Reading a nanobody interface with the anti-sigma F factor antagonist

The starting design is a nanobody that sits against a largely helical face of the anti-sigma F factor antagonist from Bacillota.

Target sequence: MLLETEKVDNSLIVKIKGELDLLTAETFRNLVERAITAEKAQHLILDLEHVDFIDSSGLGVILGRYRRIREQGGNMAIVGVKPHVKRVLELAGILGIVKVYHQTEQALQEVN

Starting nanobody: QVQLQESGGGLEQPGGSLRLSCATSGVGFTFRIMGWYRQAPGKQRELVATFLSGDLTIYADFVEGRFTISRDNAKNTVYLQMNGLRPEDTAVYYCHAYAAPRGSREAGDYWGQGTQVTVSS

Predicted starting complex, target first:
């Protein structure tokens, strides 16, 4: 799993390459939390364009990041989901609470 | 393979309670998502609640805190406690699992046969 971060205004953009699963979920959580804290970000955008697989552990950490952001009054969005990953997010109910956009620019506008 | 069997539906009065159960079996399967859906006559099936790993749950907005999804791993059973029932909750309730054979990334959807919940008007 590779993770790249970029802060734009008050939003942290996290680009994930690889898988969000039992093996990677805790590393993802720790790295994102460190980045939010270090950059003092209010909002979170997850770029899943290069994510091919998510299991229940991956779904859990996505929800955990959502709750963490909402507790500080921020918003969360997802961009770039592949069709099979989007279906998994839909089945989990995540699409009912986190909006998905095609491009980062749109997500940046919507979380503010 | 994966089998889901619902029980606990029935007729109830407004404000009443029901507890739905979903017995699961699937030797050699990993269950990634478990959930409850419902379908009223003439409407599309809609999510009620999901159970993710750990203690994580997601509820549809219309639940408004009235329902609770839970799991007993020792009994391989998922529950939906339904309180404050309303006539609008009248529907067939389906248990759902998104599961894959152990070691496989290819998961499928599995549905129970449904259990009828009827709340009198």
């Amino acid at each position: 799993m590779l993770l790249e971060t970029e802060k734009v205004d008050n939003s942290l953009i996290v680009k994930i390459k690889g898988e969000l699963d039992l093996l990677t979920a805790e590393t993802f959580r720790n790295l994102v939390e460190r980045a939010i804290t270090a950059e003092k970000a209010q909002h979170l955008i997850l770029d899943l364009e290069h994510v091919d697989f998510i299991d229940s552990s991956g779904l859990g950490v996505i929800l955990g990041r959502y709750r963490r952001i909402r507790e500080q009054g921020g918003n969360m969005a997802i961009v770039g989901v592949k069709p099979h990953v989007k279906r998994v997010l839909e089945l989990a109910g995540i699409l009912g609470i986190v909006k998905v956009y095609h491009q980062t620019e749109q997500a940046l506008q919507e979380v503010n | 393979q994966v089998q889901l069997q619902e029980s606990g539906g029935g007729l109830e009065q407004p404000g009443g309670s029901l507890r739905l159960s979903c017995a699961t079996s699937g030797v050699g399967f990993t269950f990634r998502i478990m959930g409850w859906y419902r379908q009223a006559p003439g409407k599309q099936r809609e999510l009620v609640a999901t159970f993710l790993s750990g203690d994580l749950t997601i509820y549809a907005d219309f639940v408004e805190g009235r329902f609770t999804i839970s799991r007993d791993n020792a009994k391989n059973t998922v529950y939906l406690q339904m309180n404050g029932l309303r006539p609008e909750d009248t529907a067939v309730y389906y248990c759902h699992a998104y599961a894959a054979p152990r070691g496989s990334r290819e998961a499928g959807d599995y549905w129970g046969q449904g259990t009828q919940v009827t709340v009198s008007s």

Numbering runs sequentially along each chain and follows no antibody scheme. Nanobody I33 in CDR1, L52 in CDR2, and H96 and Y98 in CDR3 cover a hydrophobic patch formed by target L59, V88, L91 and A92. CDR2 also reaches target L63 and I94, while nanobody R105 and D109 form salt bridges with target E19 and R87.

All structures and outcomes here come from computational prediction, and none is a laboratory measurement. Each step makes substitutions in the best nanobody so far, called the baseline.

T50 touches target A92 and hydrogen-bonds to its backbone, while L52 lies against target L59 and A92. What does T50→S/L52→I do? Predicted binding is improved, and both substitutions enter the baseline. Serine keeps the threonine's contacts, and isoleucine adds one with target S56. The differently branched side chain may fit the helix more closely, though the pairing prevents crediting either change.

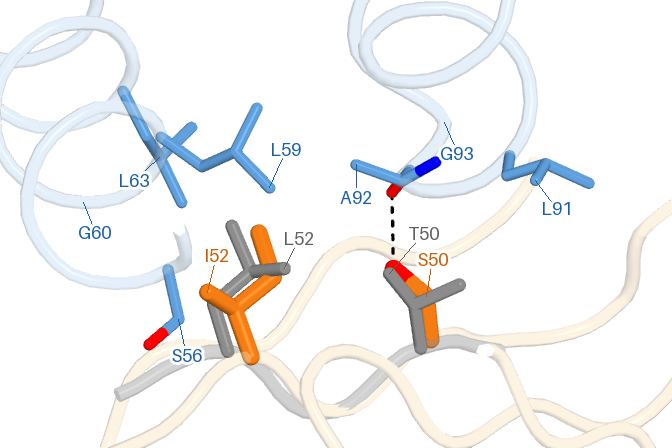
T50→S/L52→I near target S56, L59 and A92, with old side chains gray, new ones orange and target residues blue. Throughout, dashed lines are the polar contacts of just the one model drawn; some don't hold up in repeat predictions, and the text doesn't count them.

I33 rests on target L59, L91 and A92, and Y98 on target V88 and L91. How does I33→T/Y98→I fare? It is predicted to bind far worse and cannot be placed reliably. A polar threonine and the loss of an aromatic ring probably leave the hydrophobic patch poorly covered.

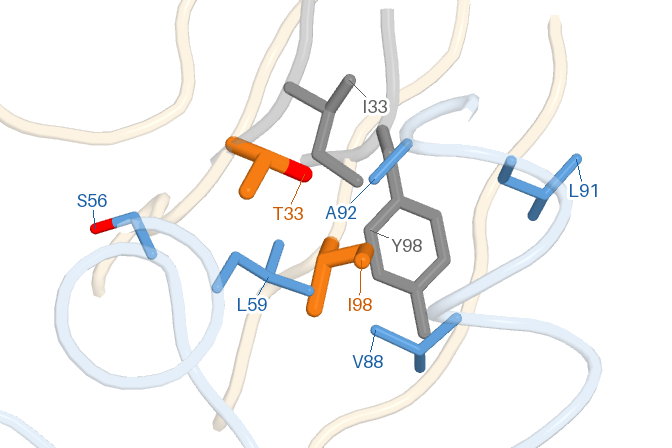
I33→T/Y98→I beside target L59, V88, L91 and A92.

R32 and R105 both touch target F53, and R105 also pairs with target E19. What follows from R32→S/R105→I? The modelled interface deteriorates sharply, leaving the binding position uncertain. Isoleucine cannot form the salt bridge, which is a plausible cause, although shortening residue 32 may contribute.

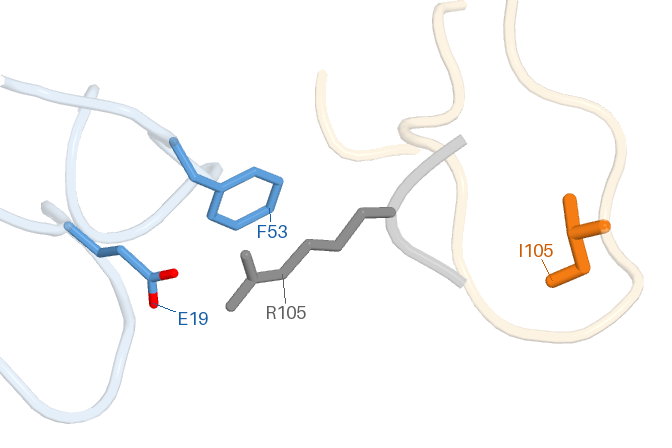
R105→I, overlaid on the baseline pose, near target E19 and F53.

S50 hydrogen-bonds to the backbone of target A92, and I58 nestles against target L63, G93 and I94. What is the effect of S50→I/I58→F? The pair is expected to hurt badly, and no dependable arrangement emerges. Position 50 loses its hydroxyl, and a rigid ring at 58 may crowd the target. Either could explain the result.

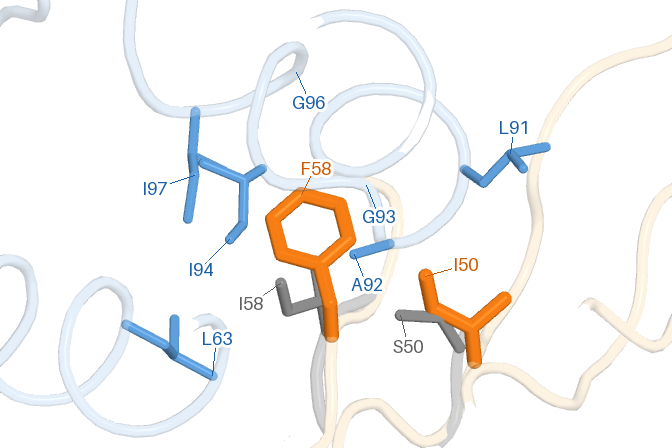
S50→I/I58→F, overlaid on the baseline pose, by target L63, A92, G93 and I94.

Nanobody S53 hydrogen-bonds to target S56, while R105 meets target E19 and F53. How does S53→Q/R105→L compare with the baseline? Predicted binding is greatly reduced, with no clear docking geometry. Removing the arginine again accompanies a large loss, which suggests that its charge and reach matter, though glutamine could also be too long for position 53.

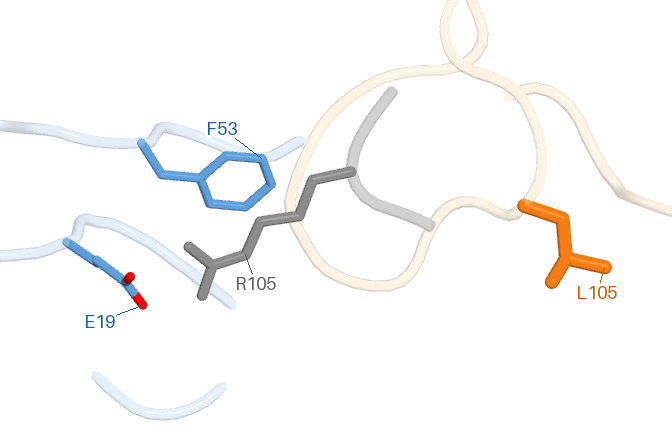
R105→L, overlaid on the baseline pose, beside target E19 and F53.

What happens with S53→G/I58→N, which replaces the serine bonded to target S56 and the isoleucine against target L63, G93 and I94? The variant is predicted to bind much worse, and its placement is unreliable. Asparagine probably suits these nonpolar neighbors poorly, and glycine may loosen CDR2.

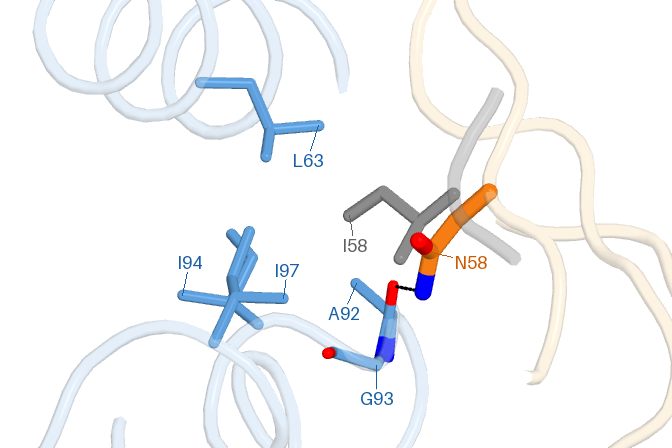
I58→N among target L63, G93 and I94.

I52 contacts target S56, L59 and A92, and Y98 covers target V88 and L91. Where does I52→A/Y98→V lead? The modelled interface deteriorates severely, and the new contacts cannot be assigned. Both replacements are nonpolar but smaller, so the likely problem is too little bulk to fill the interface.

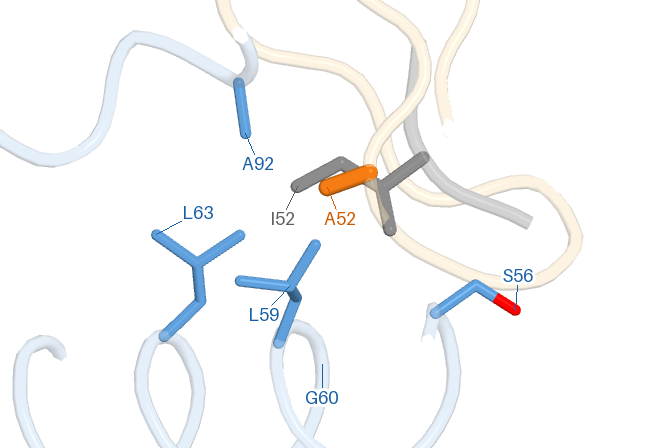
I52→A next to target S56, L59 and A92.

What does Y98→E do alone, replacing the ring over target V88 and L91? Predicted binding is strongly reduced, and no trustworthy complex is obtained. This time the loss belongs to position 98, probably because a carboxylate is costly to bury against hydrocarbon side chains and lacks the ring's broad surface.

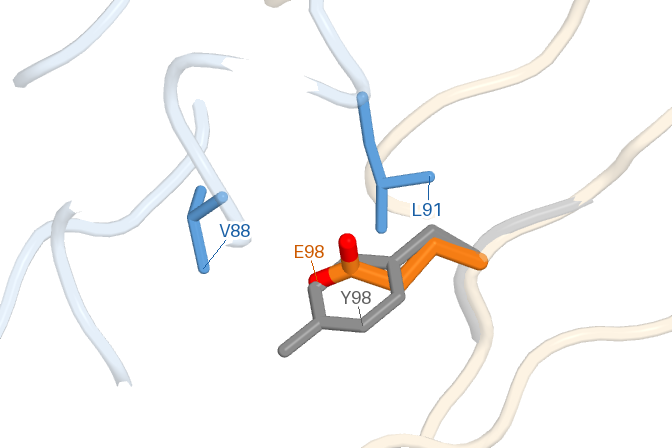
Y98→E, overlaid on the baseline pose, at target V88 and L91.

The baseline still has S53 bonded to target S56 and D109 paired with target R87. How does S53→A/D109→E turn out? It is predicted to bind better, and both substitutions are kept. Alanine touches target S56 without the hydrogen bond, while glutamate holds the salt bridge and also reaches target L91. Nanobody Y37 gains a hydrogen bond to the backbone of that leucine, although S50 and I52 lose some packing. Glutamate's extra length is a plausible benefit, but alanine may share the credit.

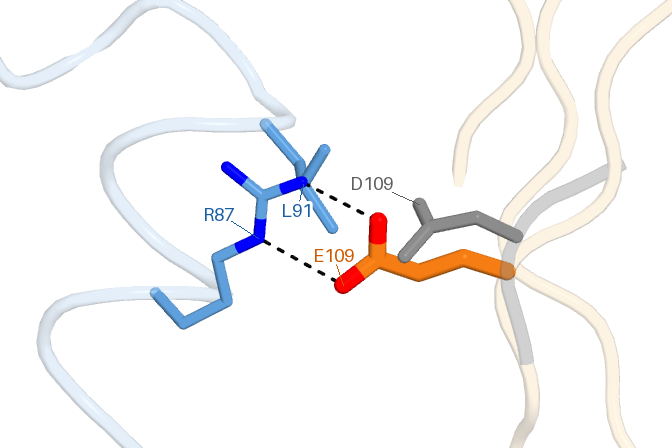
D109→E beside target R87 and L91.

R32 leans on target F53, and S50 now only hydrogen-bonds to the backbone of target A92. What comes of R32→Q/S50→T? The modelled interface improves, making this the baseline. Glutamine lies against target D55 and S56, threonine keeps the hydrogen bond and restores packing with target A92, and I52 regains target S56. Threonine's methyl group and glutamine's new partners may both help. Arginine appears dispensable at 32, which points further toward R105 as the source of the earlier loss.

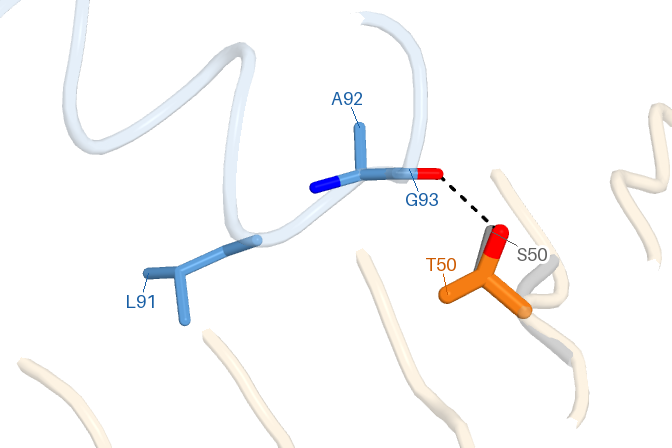
S50→T near target L91, A92 and G93.

I58 remains against target L63, G93 and I94. What does I58→W change? It is expected to hurt greatly, and the nanobody finds no well-defined position. Tryptophan is probably too bulky. Together with the paired phenylalanine and asparagine substitutions, this suggests a site that needs both moderate size and nonpolar character.

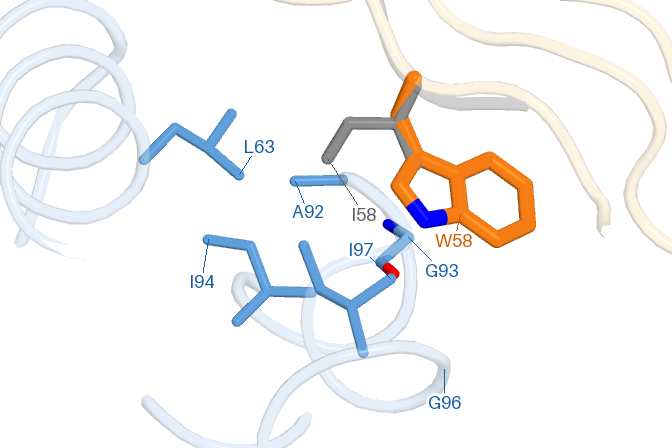
I58→W among target L63, G93, I94 and I97.

F29 makes no lasting contact with the target, and nanobody L56 touches target L63. How does F29→Y/L56→G fare? Predicted binding is essentially unchanged, so the baseline stays. Tyrosine also lacks a steady partner, and glycine only grazes target L63. I58 picks up target I97 and R105 regains target F53, while I52 loses target S56. These shifts may offset one another, or the leucine may simply contribute little.

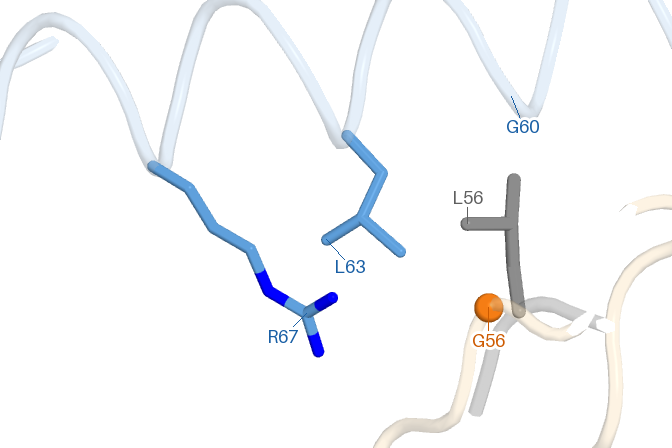
L56→G near target G60, L63 and R67.

H96 sits against target L91. What is the result of H96→V? Predicted binding is improved, and valine is carried forward. It keeps the contact with target L91, which Y37 now packs against too. Nanobody A53 and R105 gain contacts with target S56 and F53, respectively, while I52 loses target S56. A compact nonpolar side chain probably suits the leucine better than polar histidine and lets its neighbors settle closer.

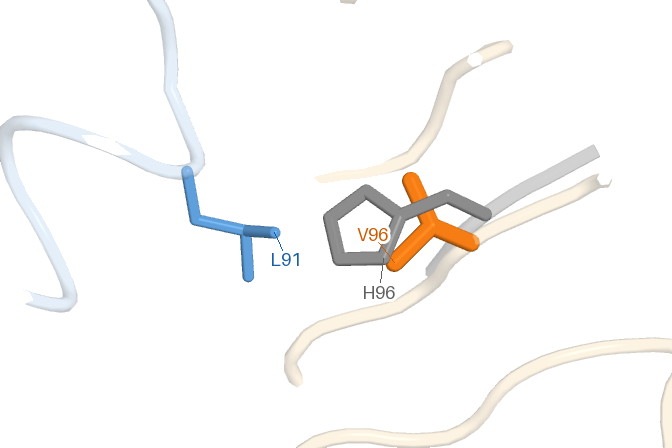
H96→V against target L91.

Nanobody L56 now touches target G60 and L63, and E109 pairs with target R87 while lying along target L91. What does L56→G/E109→D do? It is predicted to bind worse and is set aside. Glycine only brushes target L63, and aspartate scarcely reaches target R87 or L91. Since L56→G was tolerated in an earlier pair, the shorter acid and its lost salt bridge are the likelier cause.

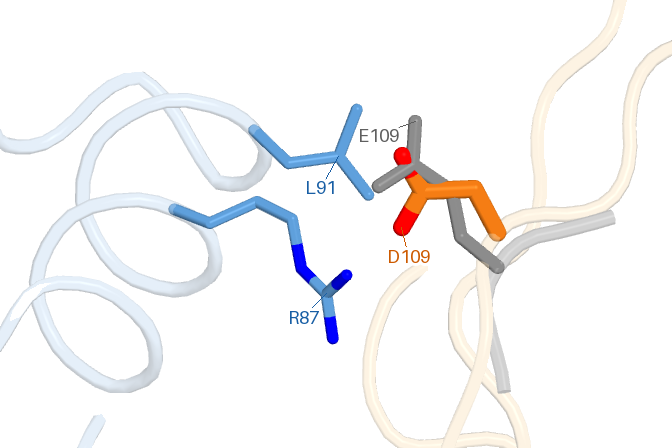
E109→D beside target R87 and L91.

I33 covers target L59, L91 and A92, and E109 engages target R87 and L91. How does I33→T/E109→L compare? The modelled interface deteriorates drastically, with no convincing placement. Leucine cannot pair with arginine, and threonine again brings a hydroxyl to the hydrophobic patch. Both may be costly.

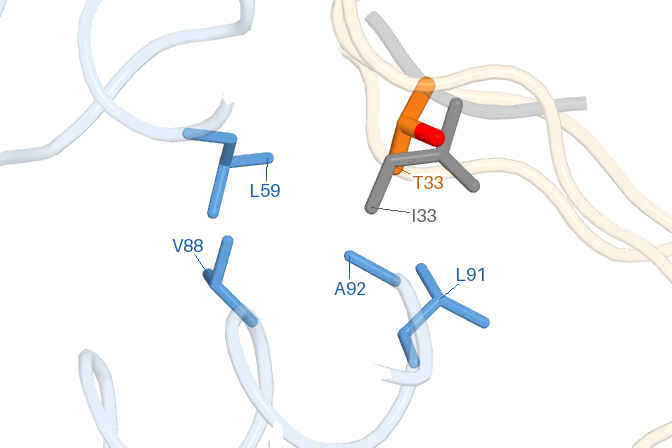
I33→T near target L59, L91 and A92.

With I33 on that same patch and V96 against target L91, what follows from I33→G/V96→I? Predicted binding is greatly reduced. Isoleucine still touches target L91, but glycine makes no stable contact. Nanobody Y37 and W111 both lose their hold on target L91, although I52 gains target I94. Removing the side chain at 33 probably hollows out the core, though crowding at 96 cannot be excluded.

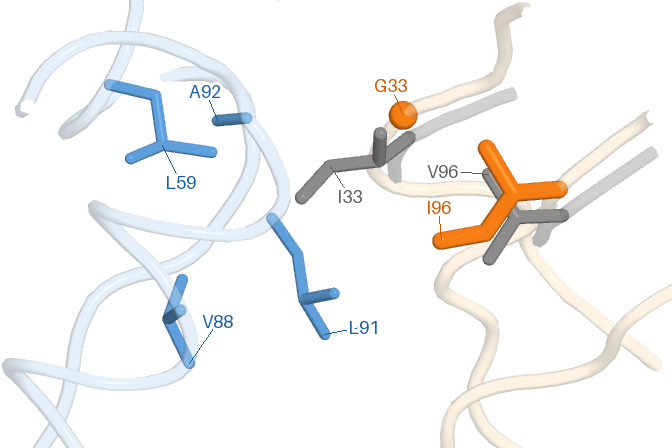
I33→G/V96→I by target L59, V88, L91 and A92.

The best design is therefore the baseline reached with H96→V. It carries R32→Q/L52→I/S53→A/H96→V/D109→E, with position 50 back at threonine. It is predicted to bind far better than the start, and its interface is modelled with confidence.

Final nanobody: QVQLQESGGGLEQPGGSLRLSCATSGVGFTFQIMGWYRQAPGKQRELVATFIAGDLTIYADFVEGRFTISRDNAKNTVYLQMNGLRPEDTAVYYCVAYAAPRGSREAGEYWGQGTQVTVSS

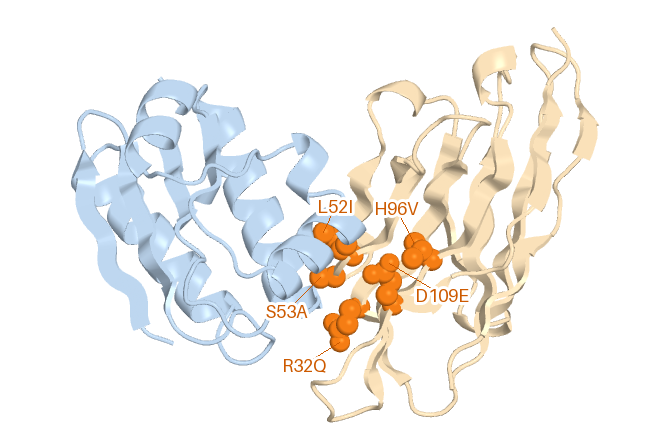
The whole final complex, with the target pale blue, the nanobody pale orange and side chains that differ from the start as orange spheres.

Against this target, the predictions favor close nonpolar packing. Nanobody I33, Y37, V96, Y98 and W111 surround target L91, I52 covers target L59, L63 and A92, and I58 fits against target L63, G93 and I94. Single substitutions support valine over histidine at 96, tyrosine over glutamate at 98, and isoleucine over tryptophan at 58.

Around this core, they favor long charged side chains, with nanobody R105 reaching target E19 and E109 reaching target R87. The hydroxyl-bearing Y37 and T50 hydrogen-bond to the target backbone, Q32 hydrogen-bonds to target S56, and a small alanine suffices at 53. Nanobody positions 29 and 56 appear more forgiving.

The predictions disfavor shrinking the hydrophobic side chains at 33, 52 or 98, putting polar groups at 33 or 58, placing a ring at 58 or an acid at 98, and removing the hydroxyl at 50 or either salt bridge. Most of these cautions rest on paired substitutions, so each position's share remains an inference.